Shaping a nanobody for a microcompartments protein

A glutamate projects from a helix on the target, a microcompartments protein from Aminomonas paucivorans. Nearby lie an exposed strand and helices bearing leucines and lysines. The binder is a nanobody, numbered sequentially along its chain. Nothing here is measured: the structures are predicted, and each swap is judged by how the modelled interface changes.

Target: MDKALAVVELISVARGVAAADEMLKGGDVTLHVSCSVCPGKYLIVAGGQVGAVKSALKTGLAAGAEAVTDSLLLPNAHPDLFPALSGATDPGALASLGVVETMSGPAAVEGADAAAKAARVRLLEIRLGRGLGAKALFSFTGDVSEVRTAAKAAENLIAPKGLLVDLTVIPRPHKDLLPFVV

Starting nanobody: QVQLVESGGGLVQAGGSLRLSCAVSGRTSSIAISGWFRQAPGKEREFVATISLIIDYTLYADSVKGRFTISRDTAKNMVFLQMNSLKIEDTALYYCAVSLTDYINFRNPEILFDYWGQGTQVTVSS

Backbone model:
Amino acid sequence: MDKALAVVELISVARGVAAADEMLKGGDVTLHVSCSVCPGKYLIVAGGQVGAVKSALKTGLAAGAEAVTDSLLLPNAHPDLFPALSGATDPGALASLGVVETMSGPAAVEGADAAAKAARVRLLEIRLGRGLGAKALFSFTGDVSEVRTAAKAAENLIAPKGLLVDLTVIPRPHKDLLPFVV
Amino acid sequence: QVQLVESGGGLVQAGGSLRLSCAVSGRTSSIAISGWFRQAPGKEREFVATISLIIDYTLYADSVKGRFTISRDTAKNMVFLQMNSLKIEDTALYYCAVSLTDYINFRNPEILFDYWGQGTQVTVSS
Repeated sequence: MDKALAVVELISVARGVAAADEMLKGGDVTLHVSCSVCPGKYLIVAGGQVGAVKSALKTGLAAGAEAVTDSLLLPNAHPDLFPALSGATDPGALASLGVVETMSGPAAVEGADAAAKAARVRLLEIRLGRGLGAKALFSFTGDVSEVRTAAKAAENLIAPKGLLVDLTVIPRPHKDLLPFVV
Repeated sequence: QVQLVESGGGLVQAGGSLRLSCAVSGRTSSIAISGWFRQAPGKEREFVATISLIIDYTLYADSVKGRFTISRDTAKNMVFLQMNSLKIEDTALYYCAVSLTDYINFRNPEILFDYWGQGTQVTVSS
């Protein structure tokens, strides 16, 4: 059972592929994400047991070298991160909706972890990459008070880093919105 | 809450060495990253070195690579900066800082740090 996540963002696709390979060799980890993102960046998310993820991250950072722009280690990742990264979430009844947009993939993963830990919300999606600055987003649902608490926790973590693009809470999203936020 | 106290600064001739120390106290079990920054008069504060306390990964500014070494003593909650081959350009107020998350922004490391010390002056003379 995976308990940890490492996230690496690189400004070089070729170096990113090599870093991902070294991460797989450096620890018994599963790649959840390994893909190019605009504009020519590369993003890697690896999960596994804490020791394996630490070892993989260390080798990945060495291989990525000066191409690495951001990295994140979550030694105790919230379990909901894993389905949200793969798009395998069940939205259930859509209650209040929170959406947080970030400047980096690692910030979205860290923010989603903080949001899920801060309140009783269900993560819907962690979408990594696309657009200028390799922006990312994550979304979650729950009772309005829980969504506001989760959003505030993510904001408090991300905004001081200069990595928050935008944050919105929709207390009663229109029913026709659901297919576009899952 | 975390508190940081730097020491080991002073006056040194160019080519000399100094070792800076940072004593970290308070809720130290939640600290993931430690780093050193410096600010010369009239300039913005700049990154010097960082170490992830979780994986022992180190990162250095290009201007100090090969001359400076960051290290730590986990048992004593101490972080060190060994500065060798000092140059006049290294004259600055040196700050220790820590972060509670293992997030590294390699382009702007300064904004990721939650707690800062008061600084220790390093003056390099010709």

At the start, the binder's CDR3 loop runs along target T69 to L73 and reaches that glutamate, E110, while CDR2 rests against the target helix spanning K54 to L61. Every swap is made in the binder, on the running best.

Q: What does I104P, in CDR3, do to the starting design?

A: It scores far below the start. The backbone of binder I104 hydrogen-bonds to the backbone of target S71, and with proline no reliable complex is predicted. Proline lacks an amide hydrogen and restricts the chain's shape, so it probably disrupts this pairing.

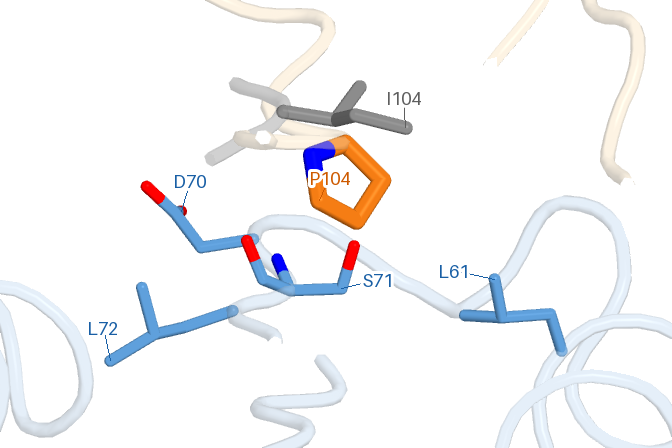
I104P is laid onto the earlier pose near target L61, D70, S71 and L72, with the old side chain gray, the new one orange and target residues blue. Each close-up shows one of several predicted models, with close polar atoms joined by dashes; some don't hold up in repeat predictions, and the text doesn't count them.

Q: How does Y103G + F106Y, both in CDR3, fare?

A: The pair is computed to be strongly unfavorable, and its placement becomes uncertain. Binder Y103 hydrogen-bonds to target D70 and S104 and lies against D70, L72, P106, A107, E110, K161 and L163. Binder F106 covers target L61, V68, T69 and D70, with a backbone bond to T69. Glycine removes one ring and tyrosine adds a hydroxyl to the other; their effects cannot be separated here.

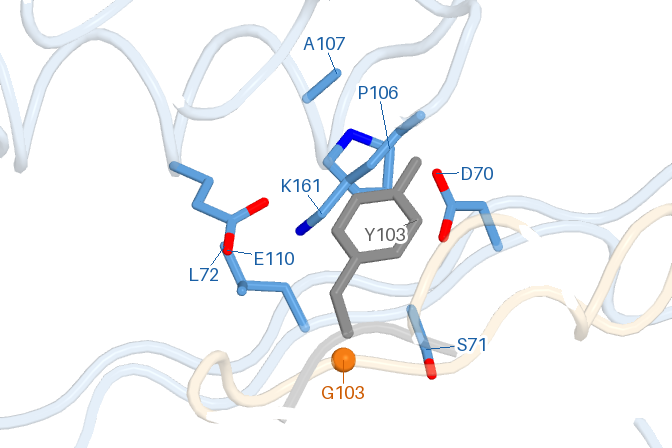
Y103G is shown with target D70, L72, P106, A107, E110 and K161.

Q: What about T101S + Y103L in the same loop?

A: This design ranks far lower than the start. Binder T101 touches and hydrogen-bonds to target E110, and serine keeps a hydroxyl. Leucine at 103 offers neither tyrosine's flat ring nor its hydroxyl. No trustworthy pose emerges to show which change matters.

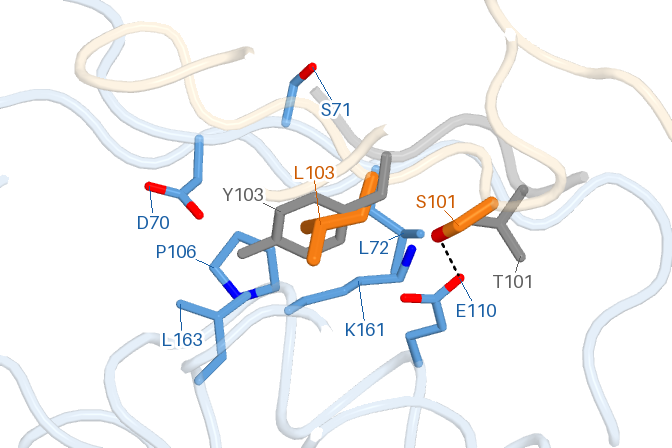
T101S + Y103L is shown with target D70, L72, P106, E110 and K161.

Q: What does T101S do alone?

A: It scores above the start and becomes the running best. Serine keeps the hydrogen bond to target E110 but no longer presses against it. The hydroxyl seems to be the useful part, and threonine's methyl may crowd the site. This also points to Y103L as the likely problem in the previous pair.

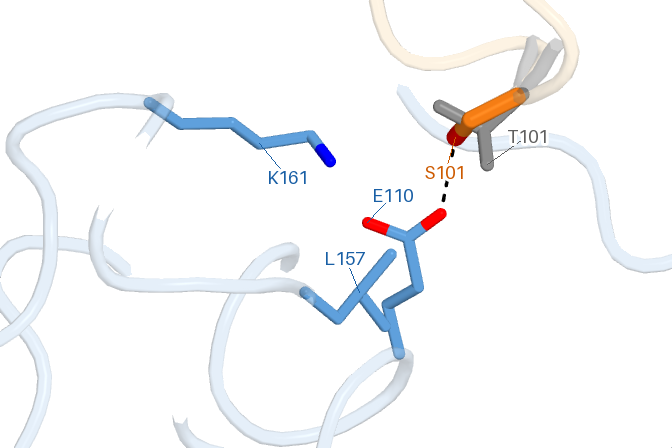
T101S is shown with target E110, L157 and K161.

Q: With S101 in place, how does I104F compare?

A: It is predicted to bind more weakly than the running best. The backbone bond to target S71 remains, the ring finds no new partner, and binder N105 gains a hydrogen bond to target D70. These contacts do not explain the decline.

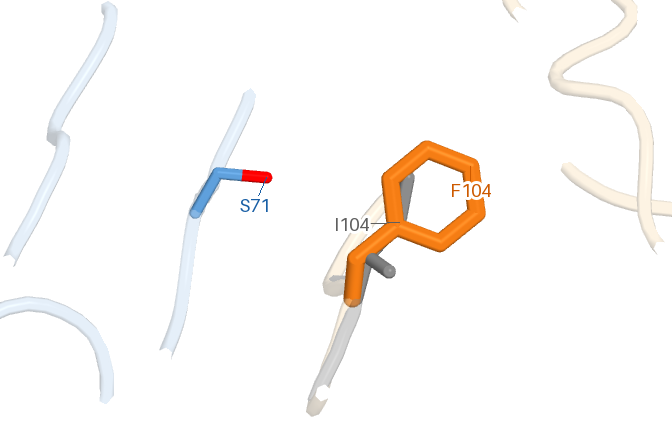
I104F is shown with target S71.

Q: What follows from R107Y, further along CDR3?

A: The design ranks about level, so R107 stays. Arginine only grazes target I11 and T69 in the running best, while tyrosine settles against T69. Neither the charge nor the added contact appears to count for much.

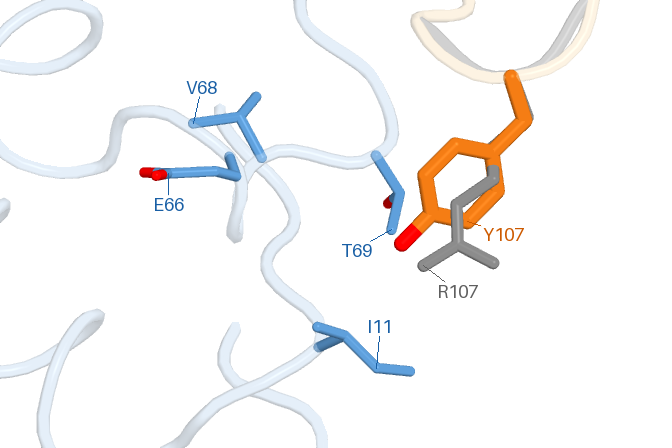
R107Y is shown with target I11, E66, V68 and T69.

Q: How does Y103H turn out?

A: It scores far below the running best. Histidine hydrogen-bonds to target D70 and E110 and still touches L72 and P106. It loses the bond to target S104 and the packing against D70, A107, E110, K161 and L163. The smaller, more polar ring probably fills this pocket too poorly for a new hydrogen bond to compensate.

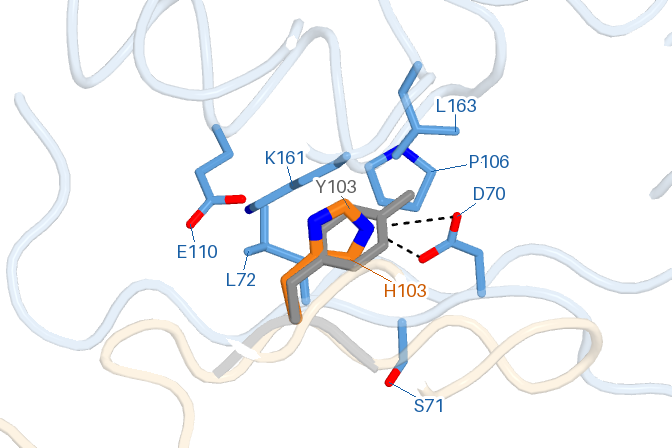
Y103H is shown with target D70, L72, P106, E110, K161 and L163.

Q: And Y103A?

A: Alanine is computed to be highly unfavorable, leaving no dependable pose. A methyl group cannot span the pocket from target L72 to L163 or hydrogen-bond to D70 and S104. Every replacement tried here is smaller than tyrosine and lacks its hydroxyl, which suggests that the whole side chain anchors the loop.

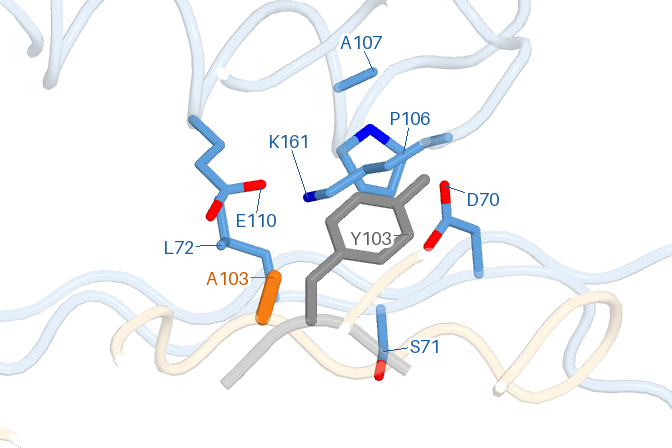
Y103A is shown with target D70, L72, P106, A107, E110 and K161.

Q: In CDR2, what is the effect of I54A?

A: The design is predicted to bind more tightly and becomes the running best. Binder I54 touches target K54 and L73, whereas alanine touches only K54. A lost contact does not itself explain a gain, though less bulk may let the loop settle more comfortably.

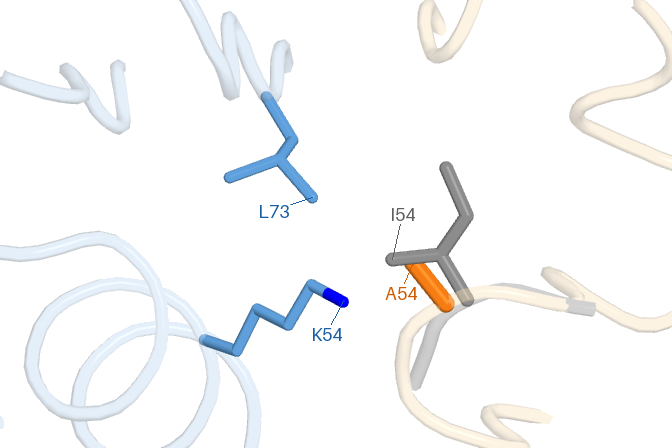
I54A is shown with target K54 and L73.

Q: Back in CDR3, what does S101A do?

A: It ranks far lower than the running best, and the nanobody has no convincing placement. Alanine lacks the hydroxyl that serine and threonine both offer to target E110. So small size alone is not enough, and that hydrogen bond appears central.

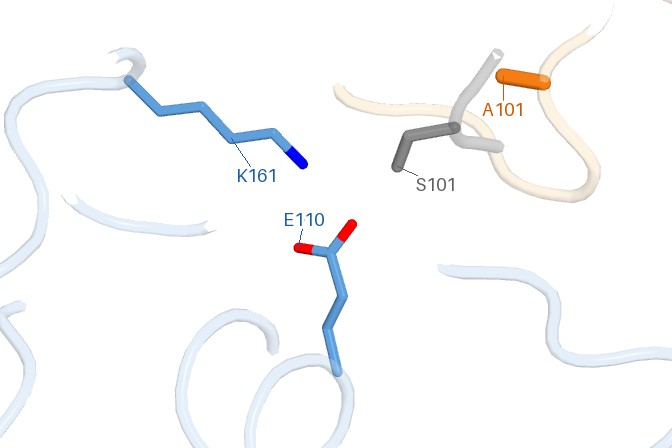
S101A is shown with target E110 and K161.

Q: How does I55L + L112V, spanning CDR2 and CDR3, perform?

A: The pair is computed to be favorable, and both swaps join the running best. Binder L55 keeps isoleucine's contacts with target K54, L57 and K58, including a backbone hydrogen bond to K58, and also reaches L73. Binder V112 rests on target K161, as leucine did. Elsewhere, binder N105 gains a hydrogen bond to target D70, and binder A54 leaves target K54. Leucine's different branching may suit the nonpolar patch, but neither swap can be credited alone.

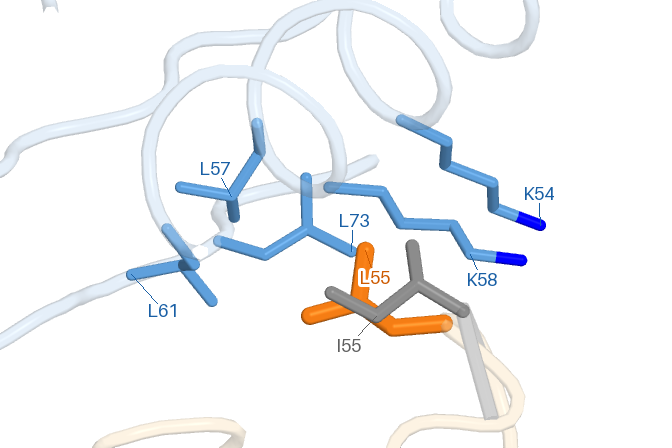
I55L is shown with target K54, L57, K58, L61 and L73.

Q: What does I104F do in this new background?

A: It scores below the running best. The backbone bond to target S71 survives, but binder Y103 loses its bond to target S104 and its contact with A107. Binder N105 now touches target D70 without hydrogen-bonding to it. The ring may be shifting its neighbors.

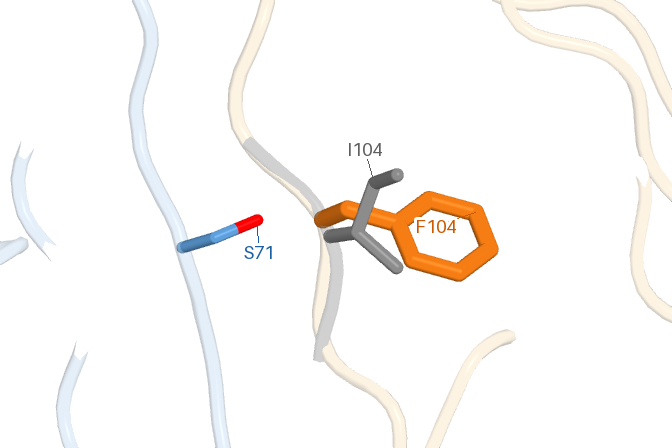
I104F is shown with target S71.

Q: What happens with S101K?

A: Predicted binding is much weaker, with no well-defined complex. Lysine could in principle pair with target E110, but it is far longer than serine, and the positively charged target K161 is close by. This position seems to need a short hydroxyl side chain, which opposite charge does not replace.

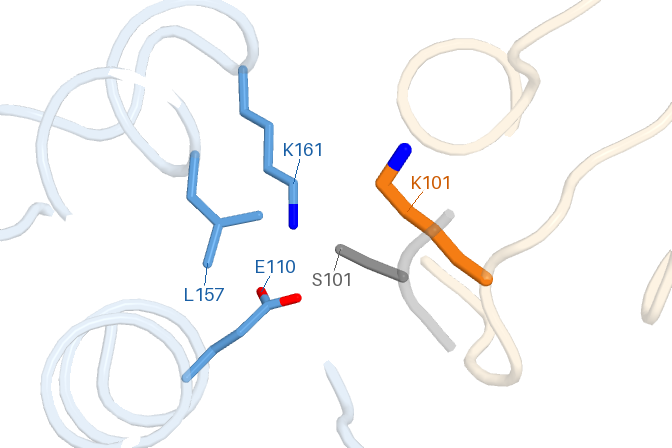
S101K is shown with target E110, L157 and K161.

Q: How does Y57F, in CDR2, compare?

A: It scores about the same as the running best, which keeps Y57. Either ring lies against target L61, so the hydroxyl appears dispensable here.

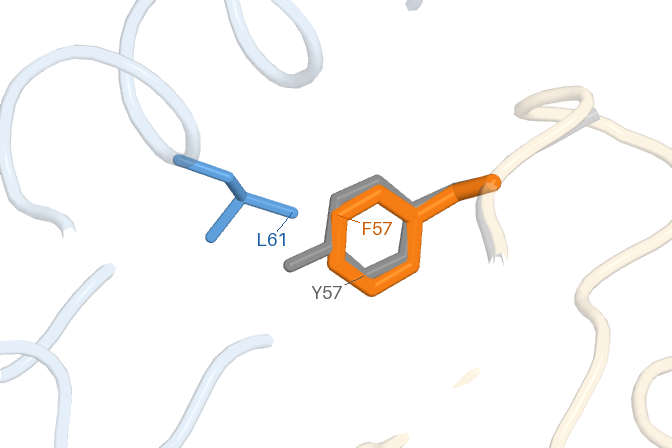
Y57F is shown with target L61.

Q: What does L55S do in that loop?

A: The design ranks far lower. Binder L55 fits against target K54, L57, K58 and L73, while serine merely brushes K58 and loses the backbone hydrogen bond to it. Leucines and the carbon stems of lysines form a greasy surface, which a small polar residue probably cannot cover as leucine or isoleucine does.

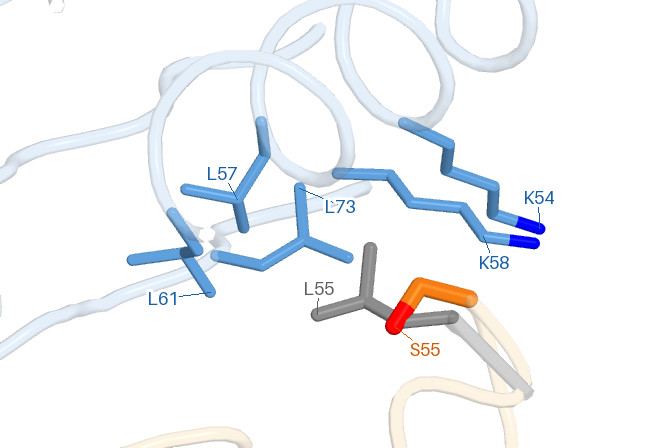
L55S is shown with target K54, L57, K58, L61 and L73.

Q: What is the result of I104T?

A: Threonine is computed to be unfavorable. The backbone bond to target S71 holds, yet binder Y103 loses its bond to target S104 and its contacts with L72 and A107. Since larger and smaller replacements both fall short, isoleucine may help shape the loop around Y103.

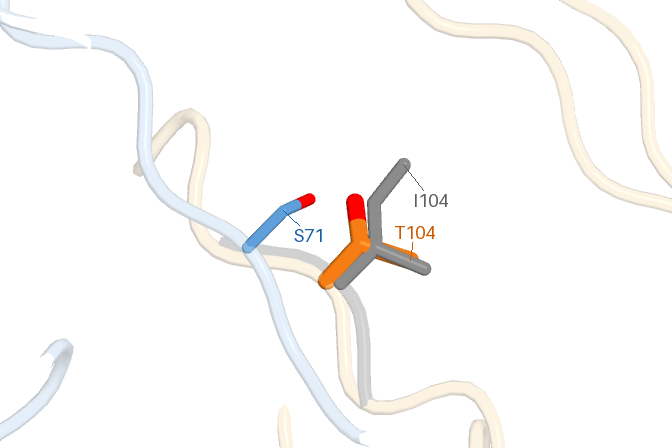
I104T is shown with target S71.

The best design overall carries I54A + I55L + T101S + L112V. It ranks far higher than the start, and its interface is predicted with confidence.

Final nanobody: QVQLVESGGGLVQAGGSLRLSCAVSGRTSSIAISGWFRQAPGKEREFVATISLALDYTLYADSVKGRFTISRDTAKNMVFLQMNSLKIEDTALYYCAVSLSDYINFRNPEIVFDYWGQGTQVTVSS

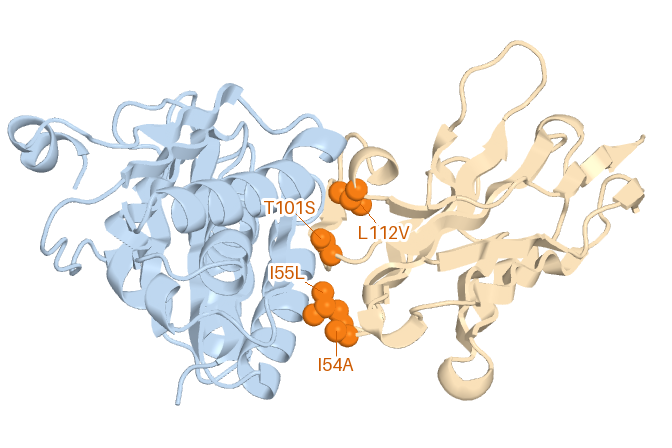
The final complex shows the target in pale blue and the binder in pale orange, with side chains that differ from the start as orange spheres.

The predictions favor a CDR3 that pairs with the target's strand, through backbone bonds from binder D102, I104 and F106 to target L73, S71 and T69. They favor tyrosine at binder 103, filling the pocket and bonding to target D70 and S104, and a short hydroxyl side chain at 101 for target E110, preferably serine. Isoleucine does best among the residues tried at 104. F106 covers the patch around target L61 and V68, though it is never varied alone.

In CDR2, the predictions favor a small residue at binder 54 and a branched hydrophobic one at 55, against target K54, L57, K58 and L73. Either tyrosine or phenylalanine serves at 57, and binder 107 accepts arginine or tyrosine. The swaps they disfavor most are a smaller side chain at 103, loss of the hydroxyl at 101, proline at 104 and a small polar residue at 55.